# Edits to a three-helix minibinder on the protein component of bacterial ribonuclease P

The most distinctive feature of the site was an exposed tryptophan, a broad aromatic surface amid a crowd of arginines. It belonged to the protein component of ribonuclease P from a Deltaproteobacteria bacterium, a small basic protein that assists a catalytic RNA in maturing transfer RNA. The binder was an 85-residue minibinder of three helices.

Target sequence: MPVAVRPRQGLPASCRLRNSREYAQAWRQGQRCNTANFIVIALTGSATGARLGITVSRKVGNAVCRNRLKRWIREFFRVHRVAINSGVDLSIVARPGAAGLVHGQLEQELHEALRRLKVYGDA

Starting binder sequence: SRRAEYLARADALLAELDELADAEDGNLERLRSIYRRAMRVIEEYEAEFPEQESEAEDEDDPDLLFAEKVNMLFYEIYELRDRLQ

The predicted pose of the binder on its target:
Amino acid sequence: MPVAVRPRQGLPASCRLRNSREYAQAWRQGQRCNTANFIVIALTGSATGARLGITVSRKVGNAVCRNRLKRWIREFFRVHRVAINSGVDLSIVARPGAAGLVHGQLEQELHEALRRLKVYGDA
Amino acid sequence: SRRAEYLARADALLAELDELADAEDGNLERLRSIYRRAMRVIEEYEAEFPEQESEAEDEDDPDLLFAEKVNMLFYEIYELRDRLQ
């Protein structure tokens, strides 16, 4: 049985951007896609699998709302990770407008961002 | 701790970005000053803790917390830059 990810603590370490260097590198060198409610950054890194960094804007509602968005973004990543190109680091920032999203809208918007970034592997 | 000091410096810069975003006299020069100081904090942190390849399972890991603040700093700086240009 896989180890459960605790809701308040984010993704397992193996699936995360792990240090400030990796976050900064994504911003400096990554391809950015801005949507209405997210900034999604993709950078081809040295890792063999896709990894995720999440930040929710300080202006997005209360802690319950921010934690819900983090949980939904982690779920999105978990579901789509196998389809993402090998070695891609994703950094996803939830903008203030994300507070109003329902889960399906979040999934559609992030999926479209990944498509525009061309980070899905060719079939 | 030293990590806590870096976290506090990052938070102070985020507060400066909030003030700049609300300021009537906000401009790119003030933003560039914040950007340079943010980059210095990041560089100093990485120089002081170069071996922190966190495999932490704990979301309270200070290296992870600092990395998340770095992401927020870039986000806020880039959002404000686009508005002020």

That tryptophan was W27 of the target. In the starting design it was met by helix 3 of the binder, where N71, F74, Y75 and Y78 all touched it. Around this centre the contacts were more polar. The binder's D18 and E76 formed salt bridges with the target's R58, and E79 formed one with R95. On helix 2, E46 lay against R21, while A56, in the loop before helix 3, made a backbone hydrogen bond to R16. F66, A67 and V70 covered the small residue S20.

Structures and outcomes alike were computed by a prediction model, and no binding was measured. Whether any of these proteins binds is therefore unknown. Each design below was built from the best one so far, called the working design, and compared with it.

## 1. N71→H

The first edit replaced N71, in the middle of helix 3, with histidine. The design ranked lower than the working design, which stayed unchanged. Asparagine had rested against the target's Y23 and T55 and hydrogen-bonded to W27 and T55. Histidine kept those hydrogen bonds, added one to S91, and also reached V93. E68 of the binder gained a salt bridge with K70, while A67 lost its contact with S20 and Y78 its contact with R32. The longer list of contacts did not explain the lower rank; a bulkier ring may simply have fitted less well in this enclosed spot.

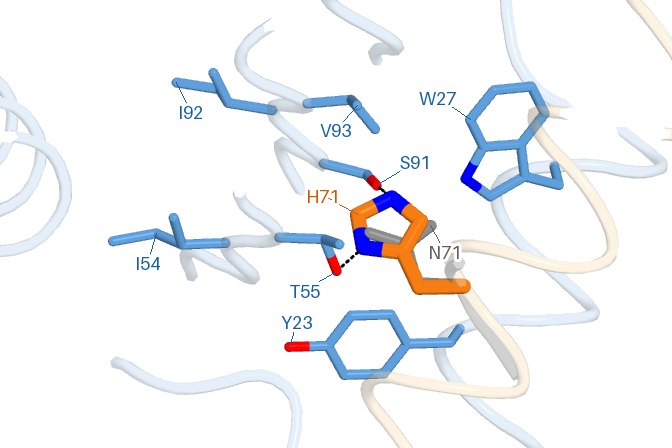
Close-up of N71→H, with the old side chain in gray, the new one in orange and target residues, including Y23, W27, T55 and S91, in blue. Each close-up shows one of several predicted models, with close polar atoms joined by dashes; a bond that most other predictions lack is treated as absent in the text.

## 2. E53→R

E53, in the loop after helix 2, was exchanged for arginine, reversing its charge. Computed binding was essentially unchanged, and the edit was not carried forward. Glutamate had made only marginal contact with the target's R18, and arginine did no more. The likely reason for the flat result is that this side chain sat at the rim, where even a reversed charge had little to act on.

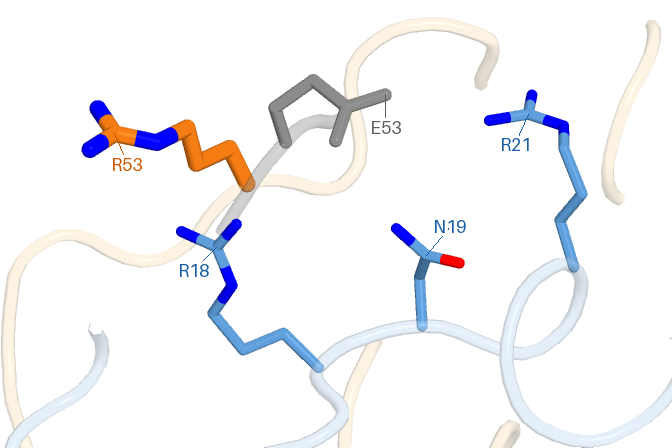
Close-up of E53→R, with the target's R18, N19 and R21.

## 3. D18→T and E46→D

Two acidic positions were edited together: D18 on helix 1 became threonine, and E46 on helix 2 became aspartate. The design ranked level with the working design, which was retained. At position 18 the salt bridge with the target's R58 disappeared, and threonine found no lasting contact in its place. At position 46 the shorter acid still lay against R21 and now also formed a salt bridge with it, plus a hydrogen bond to S20. The charge pairing gained at one position may have offset that lost at the other, but the two edits were not separated here.

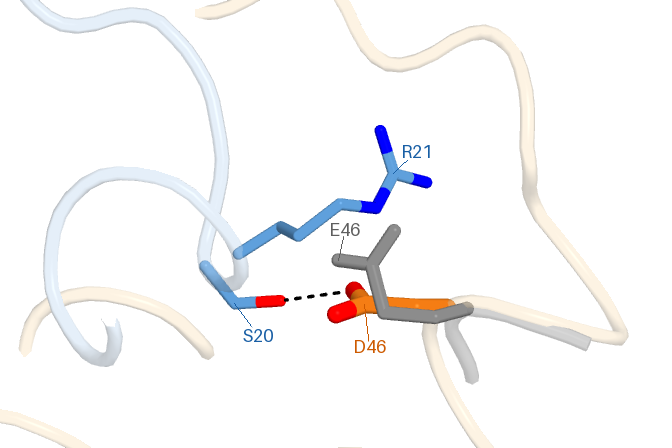
Close-up of E46→D, with the target's S20 and R21.

## 4. E46→Y

Here E46 alone was replaced, with tyrosine. Computed binding went down sharply, and the working design stood. Glutamate had lain along the target's R21, an acid beside a base. The model could not place the tyrosine with confidence, so its new contacts cannot be described. A plausible reason for the fall is that tyrosine gave up the negative charge that suited R21 and brought a large ring instead.

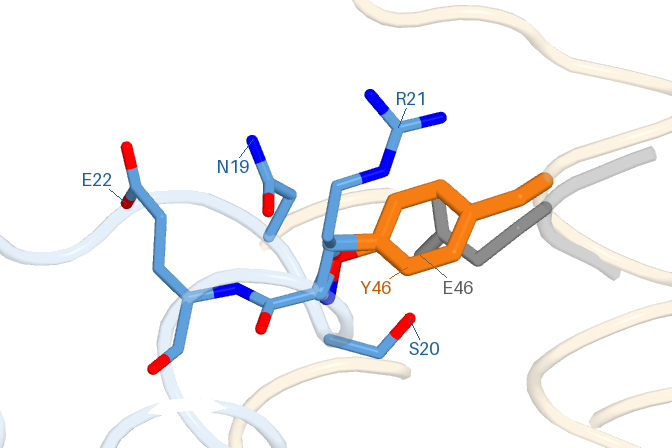
Close-up of E46→Y, with the target's N19, S20, R21 and E22.

## 5. E46→Y and A67→P

The same tyrosine at position 46 was combined with proline in place of A67, near the start of helix 3. This design, too, ranked below the working design, which was kept. A67 had been a small residue tucked against the target's N19, S20 and Y23. Neither new side chain was placed reliably. Proline cannot supply the usual backbone hydrogen bond of a helix, so it may have disturbed this segment, but its share of the loss cannot be separated from that of the tyrosine.

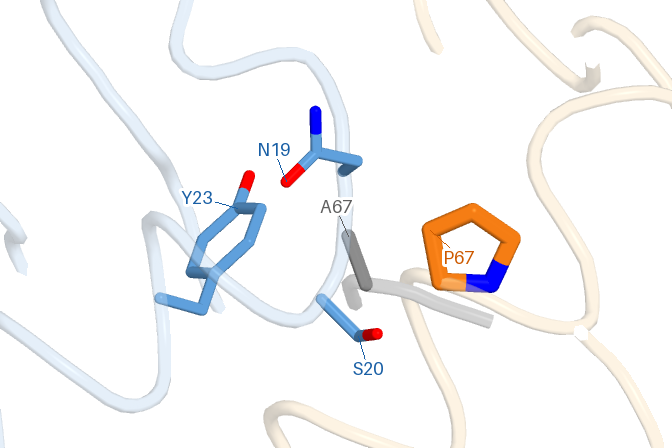
Close-up of A67→P, with the target's N19, S20 and Y23.

## 6. E59→Y and Y78→L

E59, in the loop before helix 3, became tyrosine, while Y78, further along that helix, became leucine. The pair lowered the design's rank, and neither edit was adopted. Position 59 had no lasting target contact before or after. Y78 had rested on both W27 and R32 of the target; leucine kept only W27. Leucine is smaller and lacks an aromatic ring, which may have made it a poorer partner for the tryptophan, though the tyrosine at 59 could also have contributed.

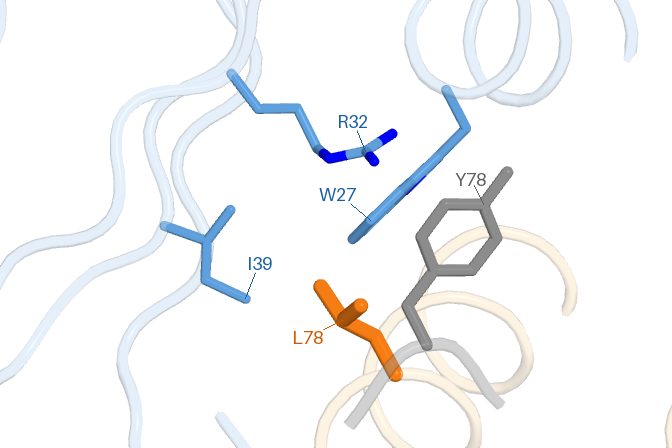
Close-up of Y78→L, with the target's W27, R32 and I39.

## 7. E68→P and Y78→N

This design put proline at E68, on helix 3, and asparagine at Y78. It ranked far lower than the working design, which remained in place. E68 had made no steady contact with the target, whereas Y78 had covered W27 and R32. Neither replacement was given a dependable position. Asparagine is small and polar where a large aromatic side chain had met a tryptophan, and proline is poorly suited to a helix; either could have driven the drop.

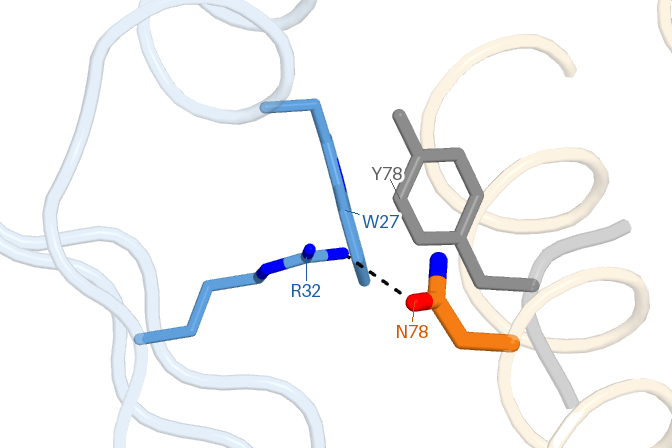
Close-up of Y78→N, with the target's W27 and R32.

## 8. L14→P and A56→D

L14 on helix 1 was changed to proline, and A56 in the loop before helix 3 to aspartate. Computed binding went down, and the working design was unchanged. L14 had packed against the target's R58, which proline scarcely reached. At position 56 the backbone hydrogen bond to R16 survived, and aspartate added contact with P12 and a hydrogen bond to the backbone of A13. Elsewhere, E57 reached G10 and E68 paired with K70. These gains did not carry the design; proline's poor fit within a helix is one possible reason.

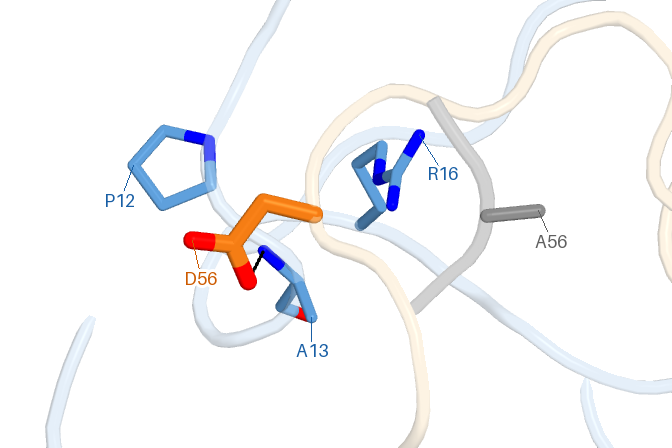
Close-up of A56→D, with the earlier binder laid onto the new pose and the target's P12, A13 and R16 drawn.

## 9. A10→L and E76→M

A10 on helix 1 became leucine, and E76 on helix 3 became methionine. The design ranked lower, so both edits were left behind. Position 10 touched nothing on the target in either version. E76 had formed a salt bridge with R58, and the uncharged methionine had no steady contact at all. The whole binder also shifted on the target: E46 gained a hydrogen bond to the backbone of S20, and A67 lost N19. Loss of the charge pair with R58 may explain the result, although the shift and the second edit leave that open.

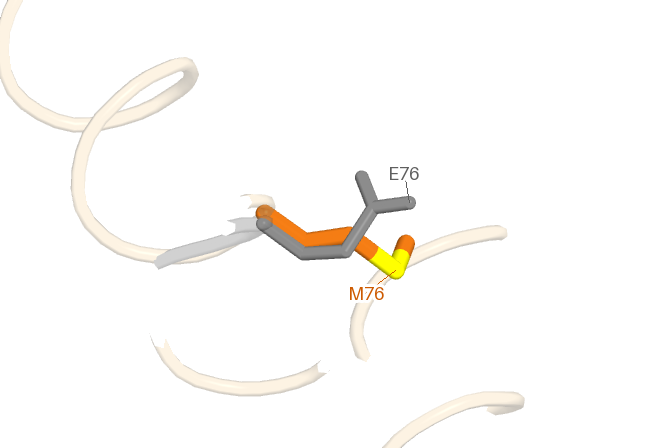
Close-up of E76→M, with the earlier binder laid onto the new pose and no target residue close enough to be drawn.

## 10. E59→G and Y75→R

Glycine replaced E59 in the loop, and arginine replaced Y75 in helix 3. Against the working design, which was retained, this one came out lower. E59 had no lasting contact to lose. Y75, by contrast, had been among the most deeply engaged residues, resting against the target's W27, I39, S57 and V93. The model gave neither new side chain a reliable position. An arginine brings positive charge to a largely nonpolar patch on an already basic protein, which probably suited it badly.

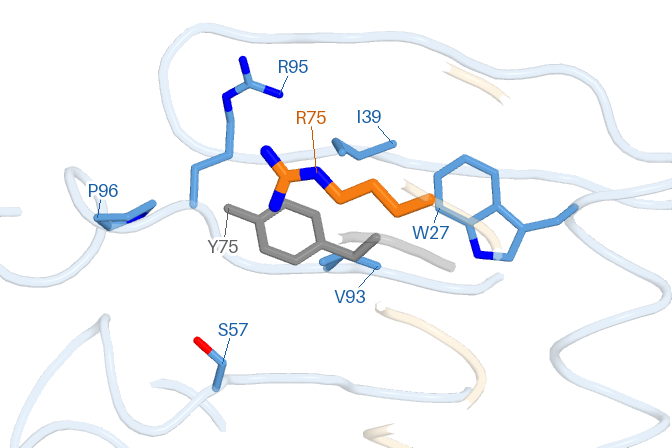
Close-up of Y75→R, with target residues including W27, I39, S57 and V93.

## 11. E57→S and E76→D

E57 in the loop became serine, and E76 on helix 3 became aspartate, an acid one carbon shorter. Computed binding fell, and the working design was carried on as before. E57 had only grazed the target's Q9 and R16, and serine made no steady contact. Aspartate kept the negative charge at position 76 but not the salt bridge with R58. Its shorter reach is the likeliest reason that contact was lost; how much the serine added to the fall is unknown.

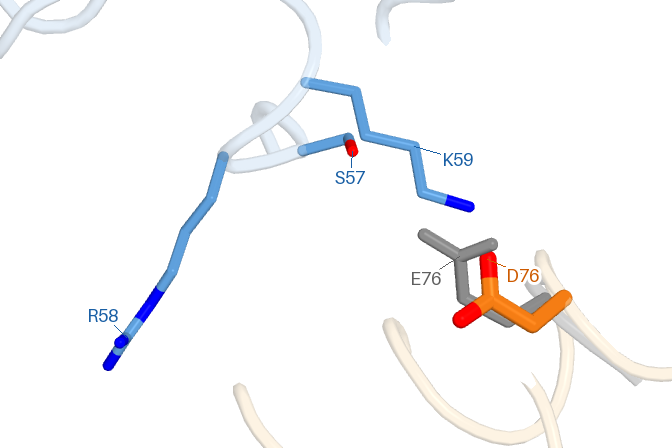
Close-up of E76→D, with the target's S57, R58 and K59.

## 12. E46→K and Y75→R

Two positively charged residues were introduced together, lysine for E46 on helix 2 and arginine for Y75 on helix 3. The design ranked far below the working design, which held its place. E46 had lain against R21, and Y75 had covered W27, I39, S57 and V93. Neither replacement was positioned with confidence. Lysine near R21 sets like charges against each other, and arginine is ill matched to the nonpolar patch under Y75, so both edits may have contributed.

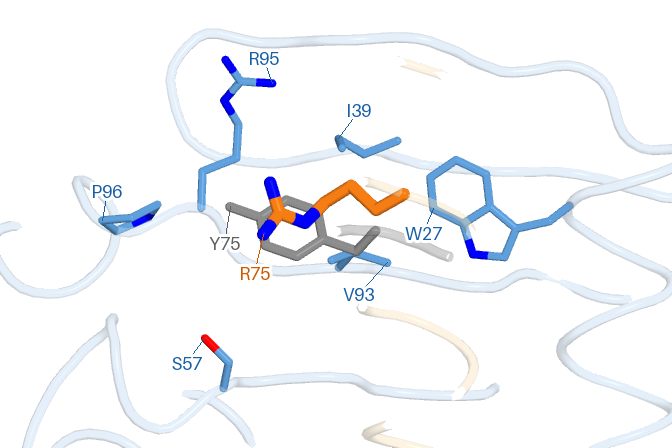
Close-up of Y75→R, with target residues including W27, I39, S57 and R95.

## 13. E59→G and F66→K

This design again had glycine at E59, now with lysine in place of F66, near the start of helix 3. Its computed binding went down by a wide margin, and nothing was carried forward. F66 had packed against the target's S20, while E59 had no settled contact. Both new residues were poorly resolved in the model. Exchanging a greasy ring for a charged chain, facing a basic target, may account for much of the loss, but no design tested lysine alone.

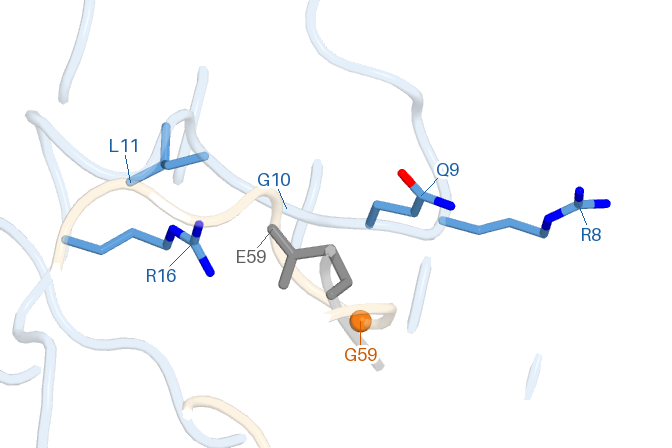
Close-up of E59→G, with the variant laid onto the earlier design's pose and target residues including R8, G10, L11 and R16 drawn.

## 14. E59→Q and F74→Y

E59 became glutamine, and F74, on the face of helix 3 that met the tryptophan, became tyrosine. The design ranked about the same as the working design, which was kept. Glutamine, like glutamate, had no steady contact. Tyrosine held the earlier contacts with the target's A24 and W27 and added packing and a hydrogen bond to R28. The extra polar contact brought no visible advantage, perhaps because the ring itself was nearly unchanged.

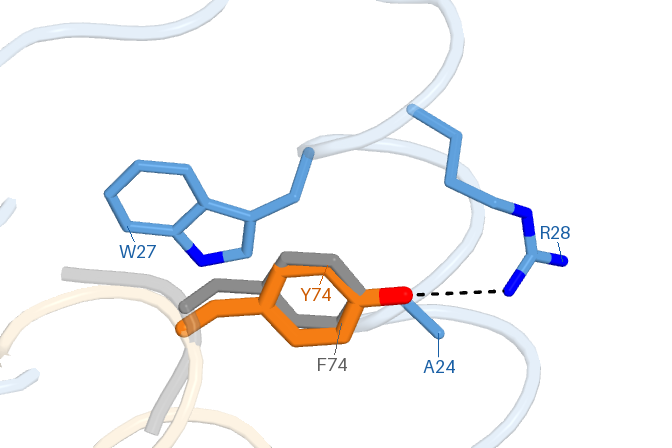
Close-up of F74→Y, with the target's A24, W27 and R28.

## 15. D18→F

D18 on helix 1 was replaced with phenylalanine. The design ranked lower, and the working design kept its aspartate. The salt bridge with the target's R58 was gone, and the new ring packed against K59 instead. A large nonpolar side chain among basic residues was probably a poor exchange for an acid. The earlier threonine had also lost the salt bridge without a fall in rank, but it came with a second edit.

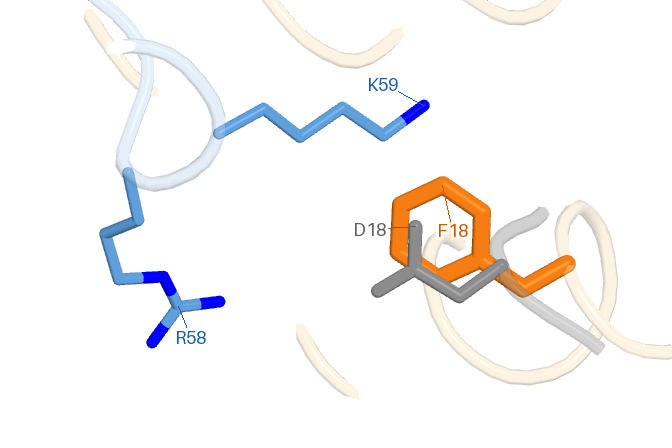
Close-up of D18→F, with the target's R58 and K59.

## 16. Y75→W

Y75 was exchanged for tryptophan, a larger aromatic residue. This single edit sent computed binding down, and Y75 was retained. Tyrosine had fitted among the target's W27, I39, S57 and V93; the model found no dependable position for tryptophan. Since the edit preserved aromatic character, size is the more likely problem: the space that held tyrosine may not have had room for a bigger ring.

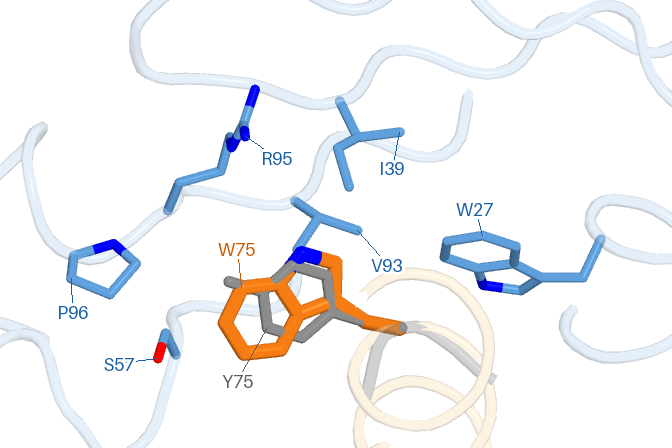
Close-up of Y75→W, with target residues including W27, I39, S57 and V93.

## 17. F74→L

F74 on helix 3 became leucine. The design ranked higher than the working design and replaced it, so later work started from L74. Leucine still packed against the target's A24 and W27 and also touched Y23. Around it, I42 now met S20, E51 contacted and hydrogen-bonded to N19, and E68 formed a salt bridge with K70. In return, F66 and A67 lost S20, and Y78 lost R32. A compact nonpolar side chain seems to have suited this spot, perhaps by letting the helix settle slightly differently.

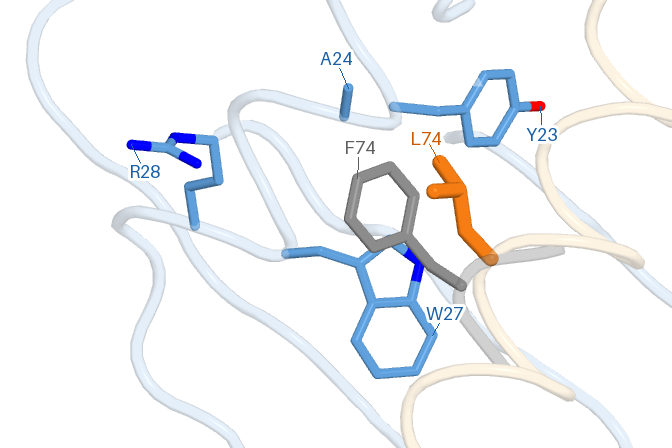
Close-up of F74→L, with the target's Y23, A24, W27 and R28.

## 18. L7→F and E51→D

On the L74 background, L7 of helix 1 became phenylalanine and E51, in the loop after helix 2, became aspartate. Computed binding went up again, and both edits entered the working design. Phenylalanine, like leucine before it, had no steady contact with the target. Aspartate kept the hydrogen bond to N19 but lost the packing against it. The listed contacts therefore do not explain the gain, nor can it be assigned to either edit.

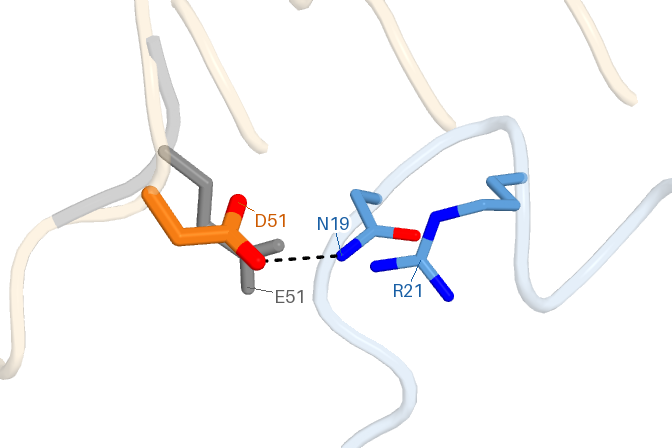
Close-up of E51→D, with the target's N19 and R21.

## The final design

The last working design was also the best overall. It carried three edits, L7→F, E51→D and F74→L, and ranked far above the starting design.

Final binder sequence: SRRAEYFARADALLAELDELADAEDGNLERLRSIYRRAMRVIEEYEAEFPDQESEAEDEDDPDLLFAEKVNMLLYEIYELRDRLQ

Its predicted interface was confident. The contacts around W27 remained, and the acidic ones were more numerous than at the start: E46 formed a salt bridge with the target's R21, E59 with R74, E68 with K70 and D82 with R32, alongside the original pairs of D18 and E76 with R58 and E79 with R95.

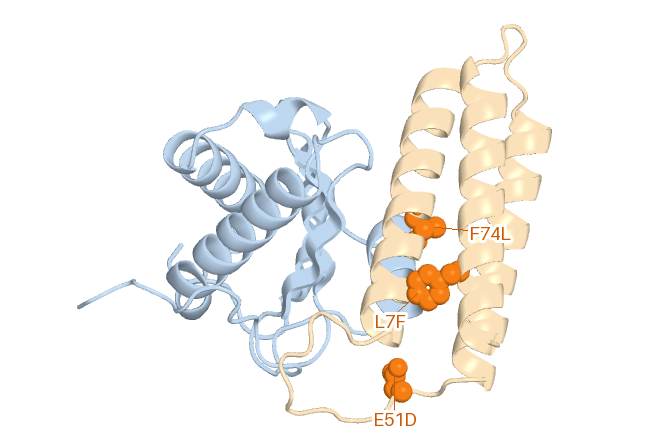
The whole final complex, with the target in pale blue, the binder in pale orange and the side chains that differ from the start as orange spheres.

## What this target wants from a binder

The predictions favored a helix that covers W27 with nonpolar and aromatic side chains, bordered by acids that answer the surrounding arginines and lysines. At position 75 they favored tyrosine: tryptophan alone lowered the rank, and arginine did so in both designs that contained it. At 74 the site accepted phenylalanine or tyrosine about equally and preferred leucine. At 78 tyrosine was the safest choice, since leucine and asparagine both appeared in weaker designs, though never alone. N71 was best left as asparagine, whose hydrogen bonds to W27 and T55 suited the site better than histidine's longer set.

Around that centre, negative charge was generally worth keeping. Position 46, facing R21, called for an acid: tyrosine alone was strongly unfavorable, lysine appeared in a much weaker design, and aspartate was tolerated alongside a second edit. Glutamate at 76 suited R58, and both replacements accompanied a loss. Position 18 was less clear, because phenylalanine lowered the rank while threonine, paired with another edit, did not.

The predictions also advised against proline within the helices and against added positive charge at the interface, although those edits were always tested in company. Rim position 53 mattered little. Finally, more contacts did not reliably mean a higher rank: histidine at 71 gained several and fell, while the last pair of edits gained none at the edited positions and rose.